# Tuning an antibody against a copper chaperone

The starting design is an antibody Fv that sits across helices and adjoining loops of the cytochrome c oxidase copper chaperone. All structures and binding outcomes here are a model's predictions, not measurements.

Target: MAEPVKTTSTHSGILPTGADGKPLKPCCSCPETKKARDQCVFENGEENCGPLIQAHLKCMRDLGFKI

Starting design: VH: QVQLQESGAELMKPGASVKLSCKTSGYTFTLYSIEWLKQRPGHGLEWVGEIDAFFGDTKYNEKFKGRATFTADTSSNMAYMQLSSLTTEDSAIYYCARKLFDFPQRFNYWGQGTSVTVSS VL: DIVMTQSPSSLSVSAGEKVTLSCKSSQSLLSPDYNIDLLAWYQQKPGQAPKLLIYGASKRQSGVPDRFTGSGSGTDFTLTISSVQAEDLAVYYCQNELQNPATFGAGTKLELK

Co-folded model of the target and the binder:
């Protein structure tokens, strides 16, 4: 099976594994902190949402994403 | 302070490829995506696409898919756009911009732009 | 793709005048999940990159003077400059923040008489 060549970042590594043994997807991880971050940023702008941005990053780091 | 510094002007011939760079500083490179935008007179601003600097994931505007390629180098905080099979329609100013990771389309930090001129 | 239509294409005014710039989208920019209209305005002065002025239809970016006001909802949006100053001479663009691809209007050029 031939796969298209993807552009890669030097930070493209092994994704953390969920309870089902499959890699976690960033788009779909930490939905509560993501919603809180996004609501704040939409309403107030990025620079006024530091704690919520950091809370989402912490949740992602706790799942094993190397952010 | 957040800075995006773009590479210098390019004079190209049709059919060639060009690689533009965007050097970033003043923030954690891997926590944001780099967006690429094209501006030519009479056509306004067009989003070319983005690269997520942490995961290497790319999204392309369908108008440029197959000709634009994004890469990023986290050791140097650099993002790159390569545009192949150039035509005169590719003559434009190309901007890089920063966007919050996994957030919709809002561009609050921009580079100064790189002029690309394609002529026979 | 969401089509963004701006009017007028250019406008020539005297310093101190109030100006109103129009932006219309081909579909609603209201995010039902966040209940906010996702429309941005940018200012671009000659030889410079665009600068974000307004996000979420009506919120001023940090450092933007309060003479700039964004308003509107759904598909119809307005940027108002209450008292134009010489430094406001630029091209103004609206942009769909709602979905990929990001799309921009053709711009309104503001000139001083």
């Amino acid at each position: 099976m031939a796969e298209p060549v993807k552009t890669t970042s030097t930070h493209s590594g092994i994704l953390p594994t969920g309870a089902d043994g499959k890699p976690l997807k960033p788009c779909c991880s930490c939905p509560e902190t993501k919603k809180a971050r996004d609501q704040c940023v939409f309403e107030n702008g990025e620079e006024n949402c530091g704690p919520l941005i950091q809370a989402h990053l912490k949740c992602m780091r706790d799942l094993g994403f190397k952010i | 302070q957040v800075q995006l510094q773009e590479s210098g002007a390019e004079l190209m011939k049709p059919g060639a490829s060009v690689k533009l760079s965007c050097k970033t500083s003043g923030y954690t490179f891997t926590l944001y995506s780099i967006e690429w935008l094209k501006q030519r007179p009479g056509h306004g601003l067009e989003w070319v696409g983005e690269i997520d600097a942490f995961f290497g994931d790319t999204k392309y505007n369908e108008k440029f898919k197959g000709r634009a390629t994004f890469t990023a180098d986290t050791s140097s905080n650099m993002a790159y756009m390569q545009l192949s099979s150039l035509t005169t329609e590719d003559s434009a100013i190309y901007y890089c911009a920063r966007k919050l990771f996994d957030f919709p389309q809002r561009f609050n930090y921009w580079g100064q732009g790189t002029s690309v001129t394609v002529s026979s | 793709d969401i089509v963004m239509t701006q009017s007028p294409s250019s406008l020539s005014v005297s310093a101190g005048e109030k100006v109103t710039l129009s932006c219309k989208s081909s579909q609603s920019l209201l995010s039902p999940d966040y209940n906010i209209d996702l429309l941005a305005w940018y200012q671009q002065k000659p030889g410079q990159a665009p600068k974000l002025l307004i996000y979420g239809a009506s919120k001023r970016q940090s450092g933007v003077p309060d003479r700039f006001t964004g308003s509107g909802s759904g598909t119809d949006f307005t940027l108002t400059i209450s008292s134009v100053q010489a430094e406001d001479l630029a091209v103004y663009y609206c942009q769909n923040e709602l979905q990929n691809p990001a799309t921009f209007g053709a711009g309104t050029k503001l000139e001083l008489k």

Numbering is sequential along each chain. Binder residues carry a VH or VL label, and unlabelled residues are the target's.

CDR-H3 lies along the helix bearing Lys34, Arg37, Val41 and Phe42, and CDR-L1 also reaches Phe42. VH Arg98 forms a salt bridge with Glu46, while CDR-H1 and CDR-H2 cover a nonpolar patch that includes Pro26, Leu57, Phe65 and Ile67. Each step is compared with the working design, the best so far.

## Step 1

Q: What does VH L100D do in CDR-H3?

A: Predicted binding is reduced. The leucine rests against Arg37, Val41 and Ile53. Aspartate keeps only Val41 of these and brings its negative charge close to Glu46, and the pose shifts. Repulsion and lost packing probably both contribute, and leucine stays.

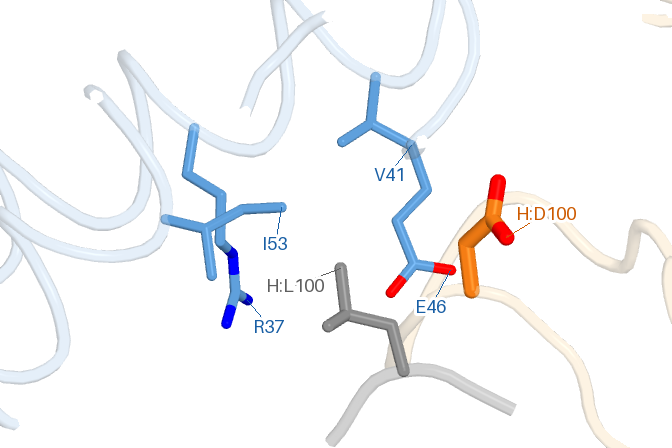
VH L100D near Arg37, Val41, Glu46 and Ile53, with the old side chain gray, the new one orange and target residues blue. The close-ups each come from a single predicted structure, whose polar contacts are dashed; the description keeps to bonds found in a majority of the models.

## Step 2

Q: How does VH L100Q + VL Y55T fare?

A: The pair underperforms in silico and is dropped. Glutamine hydrogen-bonds to Arg37 and Glu46 but gives up Val41 and Ile53. In the VL framework, threonine loses the tyrosine's packing and hydrogen bonds at Asn44 and Gly45. Either loss could be responsible.

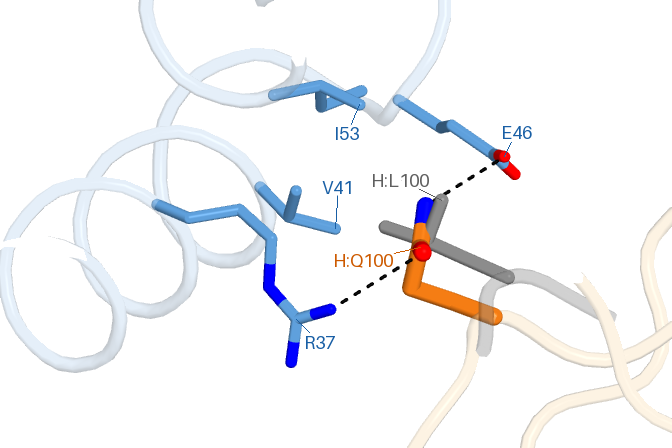
VH L100Q with Arg37, Val41, Glu46 and Ile53.

## Step 3

Q: What about VH D52E + T58K in CDR-H2?

A: Predicted binding is essentially unchanged. Neither position has a lasting contact with the target before or after, which may explain the indifference. Neither substitution is kept.

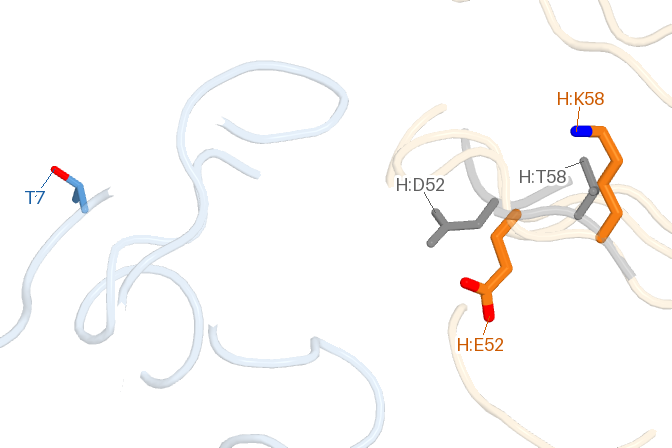
VH D52E + T58K with Thr7.

## Step 4

Q: What happens when VL Y34F removes a hydroxyl from CDR-L1?

A: The designs are about level by the score, so tyrosine stays. Phenylalanine still covers Asp38, Gln39 and Phe42, although a backbone hydrogen bond to Gln39 disappears. The ring seems to matter more than its hydroxyl.

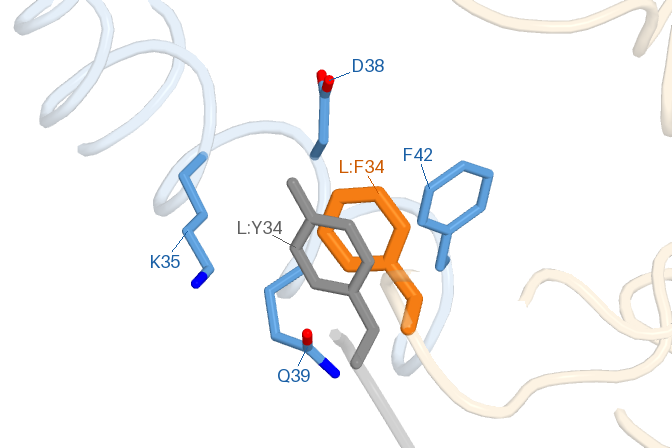
VL Y34F with Asp38, Gln39 and Phe42.

## Step 5

Q: What follows from VH I51E in CDR-H2?

A: It is expected neither to help nor to hurt. Neither side chain steadily engages the target, so the new charge has no evident partner there. Isoleucine remains.

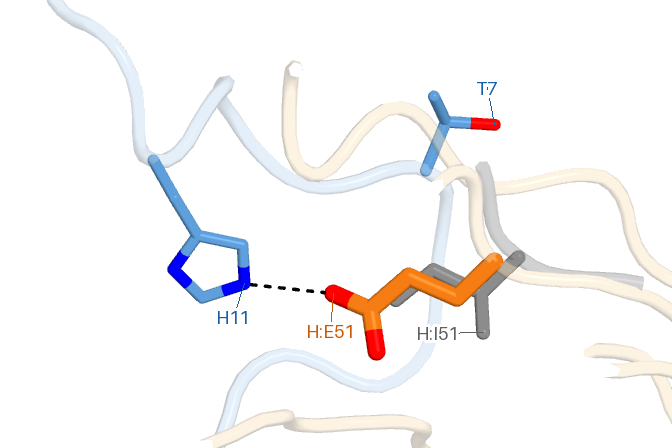
VH I51E with Thr7 and His11.

## Step 6

Q: How does VL D33I + S62D compare?

A: It roughly ties in silico and is set aside. In CDR-L1, isoleucine loses only a faint contact with Gln39. In CDR-L2, a serine that grazes Glu47 becomes an aspartate hydrogen-bonded to Asn48. Elsewhere, VH gains hydrogen bonds to His11 and Glu47 but loses others to Glu46, perhaps an even trade.

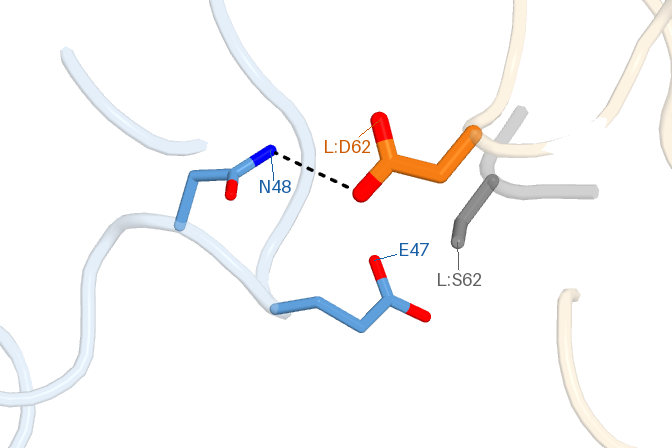
VL S62D with Glu47 and Asn48.

## Step 7

Q: What comes of VH L31P + L100D?

A: Predicted binding is greatly reduced, and the pair is rejected. The CDR-H1 leucine normally meets Leu57 and Ile67, and the CDR-H3 leucine meets Arg37, Val41 and Ile53. The variant cannot be placed reliably, so its contacts are unknown. The aspartate is already unfavorable alone, and proline may compound this by constraining CDR-H1.

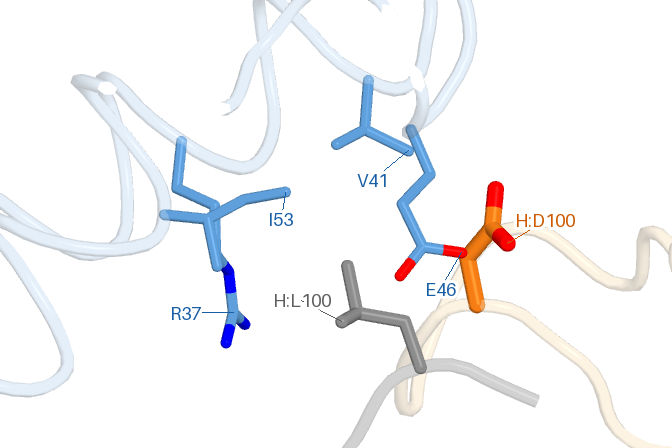
VH L100D with Arg37, Val41, Glu46 and Ile53.

## Step 8

Q: What does VH P104L do in CDR-H3?

A: It outperforms the working design in silico and is carried forward. Proline sits against Phe42, whereas leucine only brushes it. VH Phe101 gains contact with Met60, but a salt bridge to Lys34 and a hydrogen bond to Glu46 drop out. These contacts do not clearly explain the gain, though removing proline may let the loop settle differently.

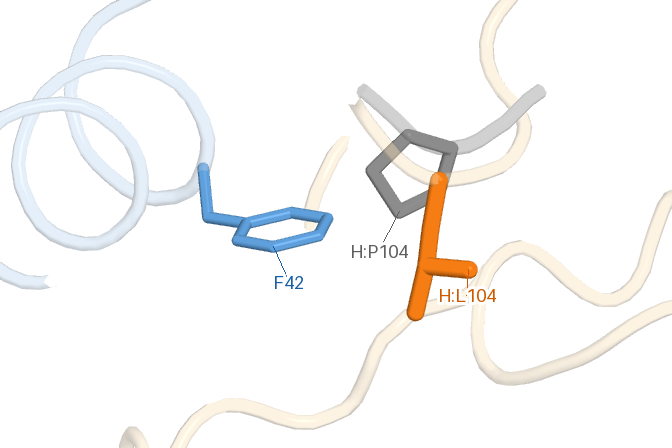
VH P104L with Phe42.

## Step 9

Q: How does VH L31A + F55D fare?

A: The pair is expected to enhance affinity, and both substitutions are kept. Alanine retains Leu57 but releases Ile67. In CDR-H2, the phenylalanine's packing with Leu15, Pro26 and Phe65 gives way to light aspartate contacts with His11, Ser12, Leu15 and Pro26.

Meanwhile, VH Thr30 reaches Ile67, and VH Phe54 takes up Pro26 and Phe65. Smaller side chains may let these neighbors fit better, though neither substitution can be credited alone.

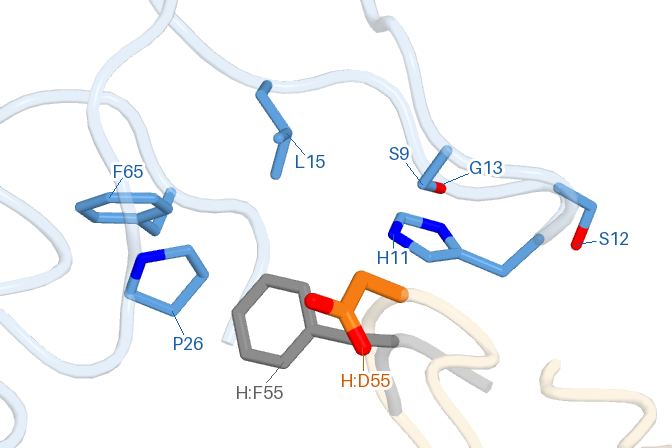
VH F55D with His11, Ser12, Leu15, Pro26 and Phe65.

## Step 10

Q: What is the effect of VH A53T + VH D102G + VL E97Q?

A: Predicted binding is about the same, and none is adopted. VH 53 and VL 97 make no steady target contact in either form. VH Asp102, whose salt bridge to Lys34 is back in the working design, also makes backbone hydrogen bonds to Lys34 and Arg37. Glycine keeps only the backbone bond to Lys34. New polar contacts with Glu46 might compensate.

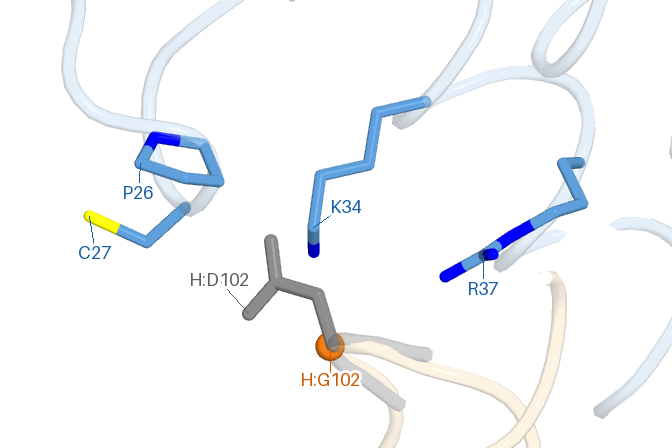
VH D102G with Cys27, Lys34 and Arg37.

## Step 11

Q: And VH D102G by itself?

A: It too is level by the score. Glycine again retains only the backbone bond to Lys34, while VH Asn108 gains a hydrogen bond to Glu47. Aspartate stays, but its salt bridge looks dispensable, as solvent-exposed ion pairs often are.

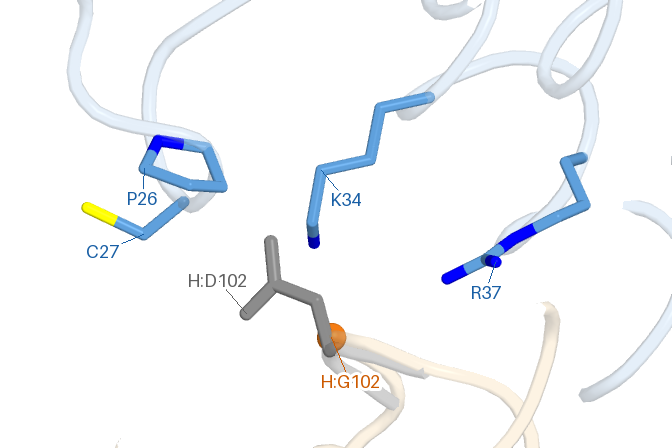
VH D102G alone, with Cys27, Lys34 and Arg37.

## Step 12

Q: What does VH F101L change in CDR-H3?

A: Predicted affinity holds about steady. Leucine loses the ring's contact with Pro26 but keeps Ile67 and the backbone hydrogen bond to Arg37. An aromatic side chain seems optional here, although the working design stays as it is.

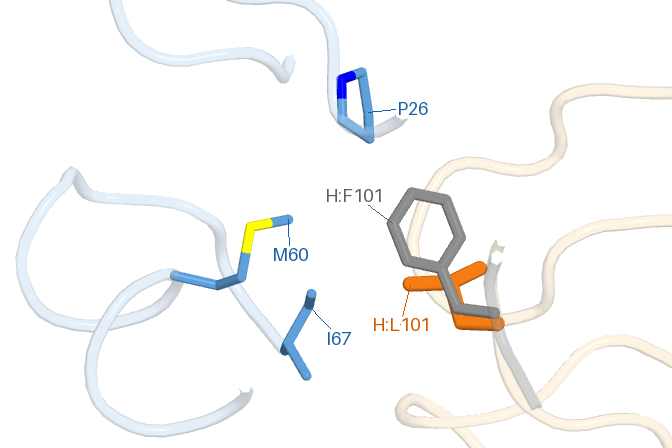
VH F101L with Pro26, Met60 and Ile67.

## Step 13

Q: How does CDR-H3 respond to VH R98S + F101Y + R106Y?

A: The combination is expected to hurt and is discarded. Serine loses the Glu46 salt bridge. VH Tyr101 keeps Pro26 and the Arg37 bond but loses Ile67. VH Tyr106 merely skims Val41, where arginine bonds to that residue's backbone and leans on Phe42. Removing two positive charges beside an acidic surface is a plausible cause, but no substitution is isolated.

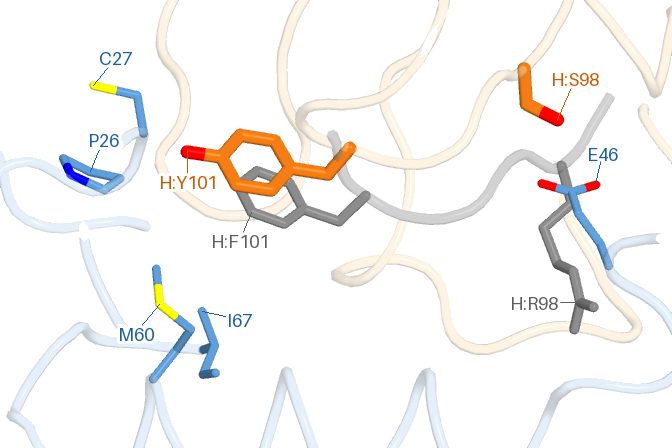
VH R98S + F101Y with Pro26, Glu46, Met60 and Ile67.

## Step 14

Q: What about VH F54I + VH F101L + VL Y55F?

A: Predicted binding is improved, and all three join the working design. VH Ile54 keeps Pro26, Phe65 and Ile67, releases Lys66 and adds a backbone hydrogen bond to His11. VH Leu101 retains only the Arg37 bond. VL Phe55 still lies against Asn44 and Gly45, without the tyrosine's hydrogen bonds.

Nearby, VH Thr30 bonds to the Lys66 backbone, VH Ala31 reaches Ile67 and VH Ala53 bonds to His11, suggesting a closer fit of these loops. Since VH F101L alone is neutral, the gain probably needs at least one of the other substitutions.

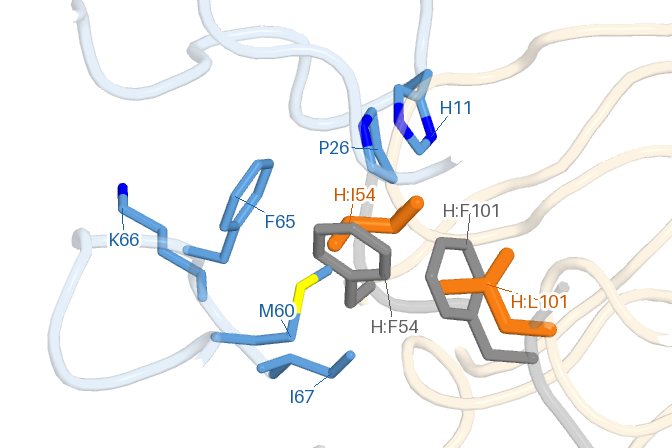
VH F54I + F101L with His11, Pro26, Phe65 and Ile67.

## Step 15

Q: How does VH A31I + VL F55Y compare?

A: It is inferior by the score and is not kept. Isoleucine touches Leu57 and Ile67 just as alanine does, and tyrosine restores the hydrogen bonds to the Asn44 and Gly45 backbone. However, the bonds from VH Thr30 to Lys66 and VH Ala53 to His11 vanish. Extra bulk at VH 31 may displace its neighbors, though the tyrosine could also contribute.

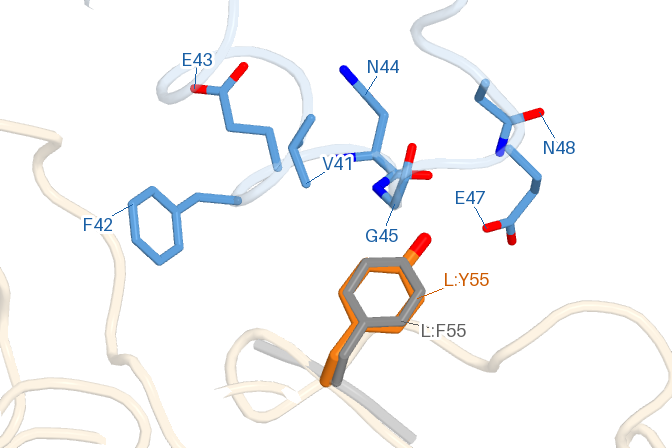
VL F55Y with Phe42, Glu43, Asn44 and Gly45.

## Step 16

Q: What does VL S62T do in CDR-L2?

A: It makes little difference in silico, so serine stays. Serine grazes Glu47, and threonine grazes both Glu47 and Asn48. Together with step 6, this suggests a tolerant position at the rim.

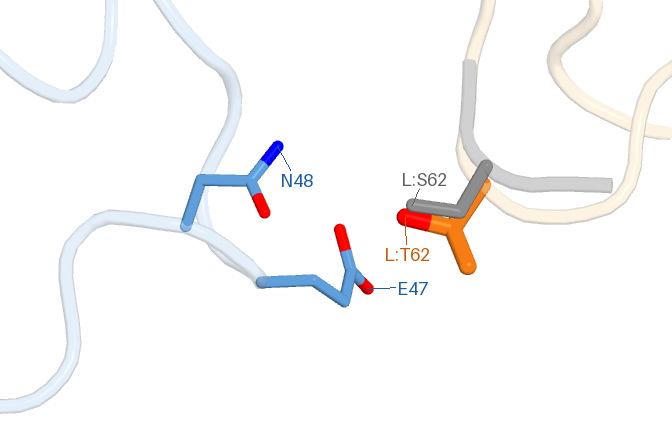
VL S62T with Glu47 and Asn48.

## Step 17

Q: What happens with VL I36G in CDR-L1?

A: It is expected to help and is carried forward. Isoleucine presses on Phe42 and Glu43, while glycine hardly reaches Phe42. VL Lys59 now meets Phe42, VL Asp33 makes a backbone hydrogen bond to Gln39, and VH Tyr32 packs against Glu46, although VH loses some contacts with Pro26, Ile53 and Lys66. Removing the side chain may let the surrounding residues approach the helix more comfortably.

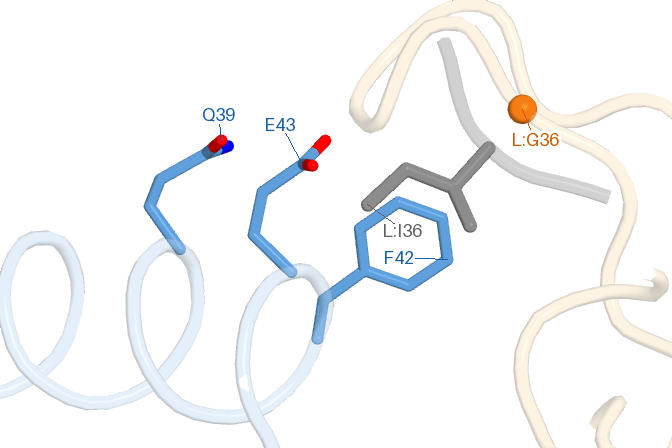
VL I36G with Gln39, Phe42 and Glu43.

## Step 18

Q: What does VH T58F do in CDR-H2?

A: Predicted binding is effectively unchanged, and threonine stays. Its slight contact with Thr7 is lost, and the ring finds no stable partner. As in step 3, this position seems peripheral.

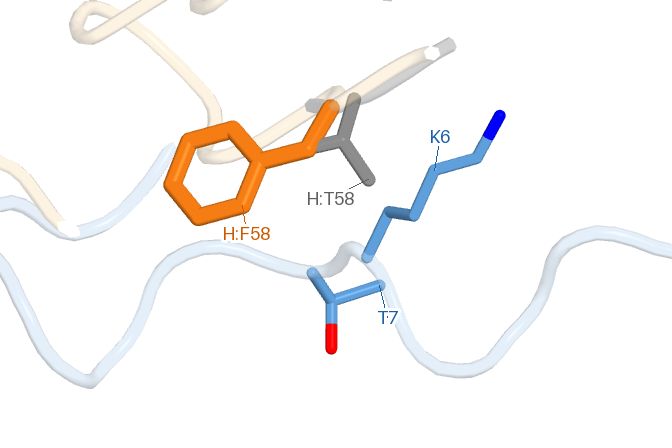
VH T58F with Lys6 and Thr7.

## The resulting design

The best design comes from step 17 and is far superior to the start by the score. It carries VH L31A + F54I + F55D + F101L + P104L and VL I36G + Y55F, and its interface is modelled with confidence.

Final design: VH: QVQLQESGAELMKPGASVKLSCKTSGYTFTAYSIEWLKQRPGHGLEWVGEIDAIDGDTKYNEKFKGRATFTADTSSNMAYMQLSSLTTEDSAIYYCARKLLDFLQRFNYWGQGTSVTVSS VL: DIVMTQSPSSLSVSAGEKVTLSCKSSQSLLSPDYNGDLLAWYQQKPGQAPKLLIFGASKRQSGVPDRFTGSGSGTDFTLTISSVQAEDLAVYYCQNELQNPATFGAGTKLELK

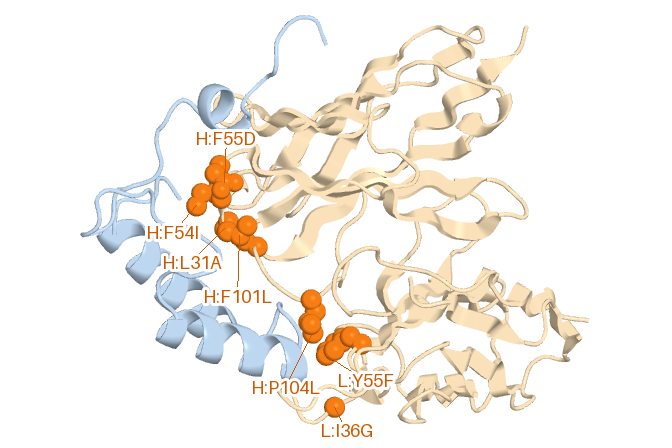
The final complex, with the target pale blue, the binder pale orange and side chains that differ from the start as orange spheres.

## What this target wants

Along the helix from Lys34 to Phe42, the predictions favor nonpolar packing supported by backbone hydrogen bonds. VH Leu100 covers Arg37 and Val41, while the rings of VH Phe103 and VL Tyr34 meet Asp38 and Phe42. VH 101 and 102 supply backbone bonds and tolerate smaller side chains. At the following acidic loop, the favored designs keep VH Arg98 paired with Glu46, VH Tyr32 and VH Asn108 as its hydrogen-bond partners, and a ring at VL 55 against Asn44 and Gly45. VH Arg106 holds the Val41 backbone.

On the patch formed by Pro26, Leu57, Phe65 and Ile67, the predictions favor combinations with compact nonpolar residues, VH Ala31 and VH Ile54, alongside VH Asp55. They also prefer glycine to isoleucine at VL 36 and leucine to proline at VH 104, even though each makes less direct contact.

The clearest thing to avoid is a negative charge at VH 100, beside Glu46. Less certainly, because these come in combinations, the predictions disfavor glutamine there, proline or added bulk at VH 31, losing the VL 55 ring, and removing both CDR-H3 arginines.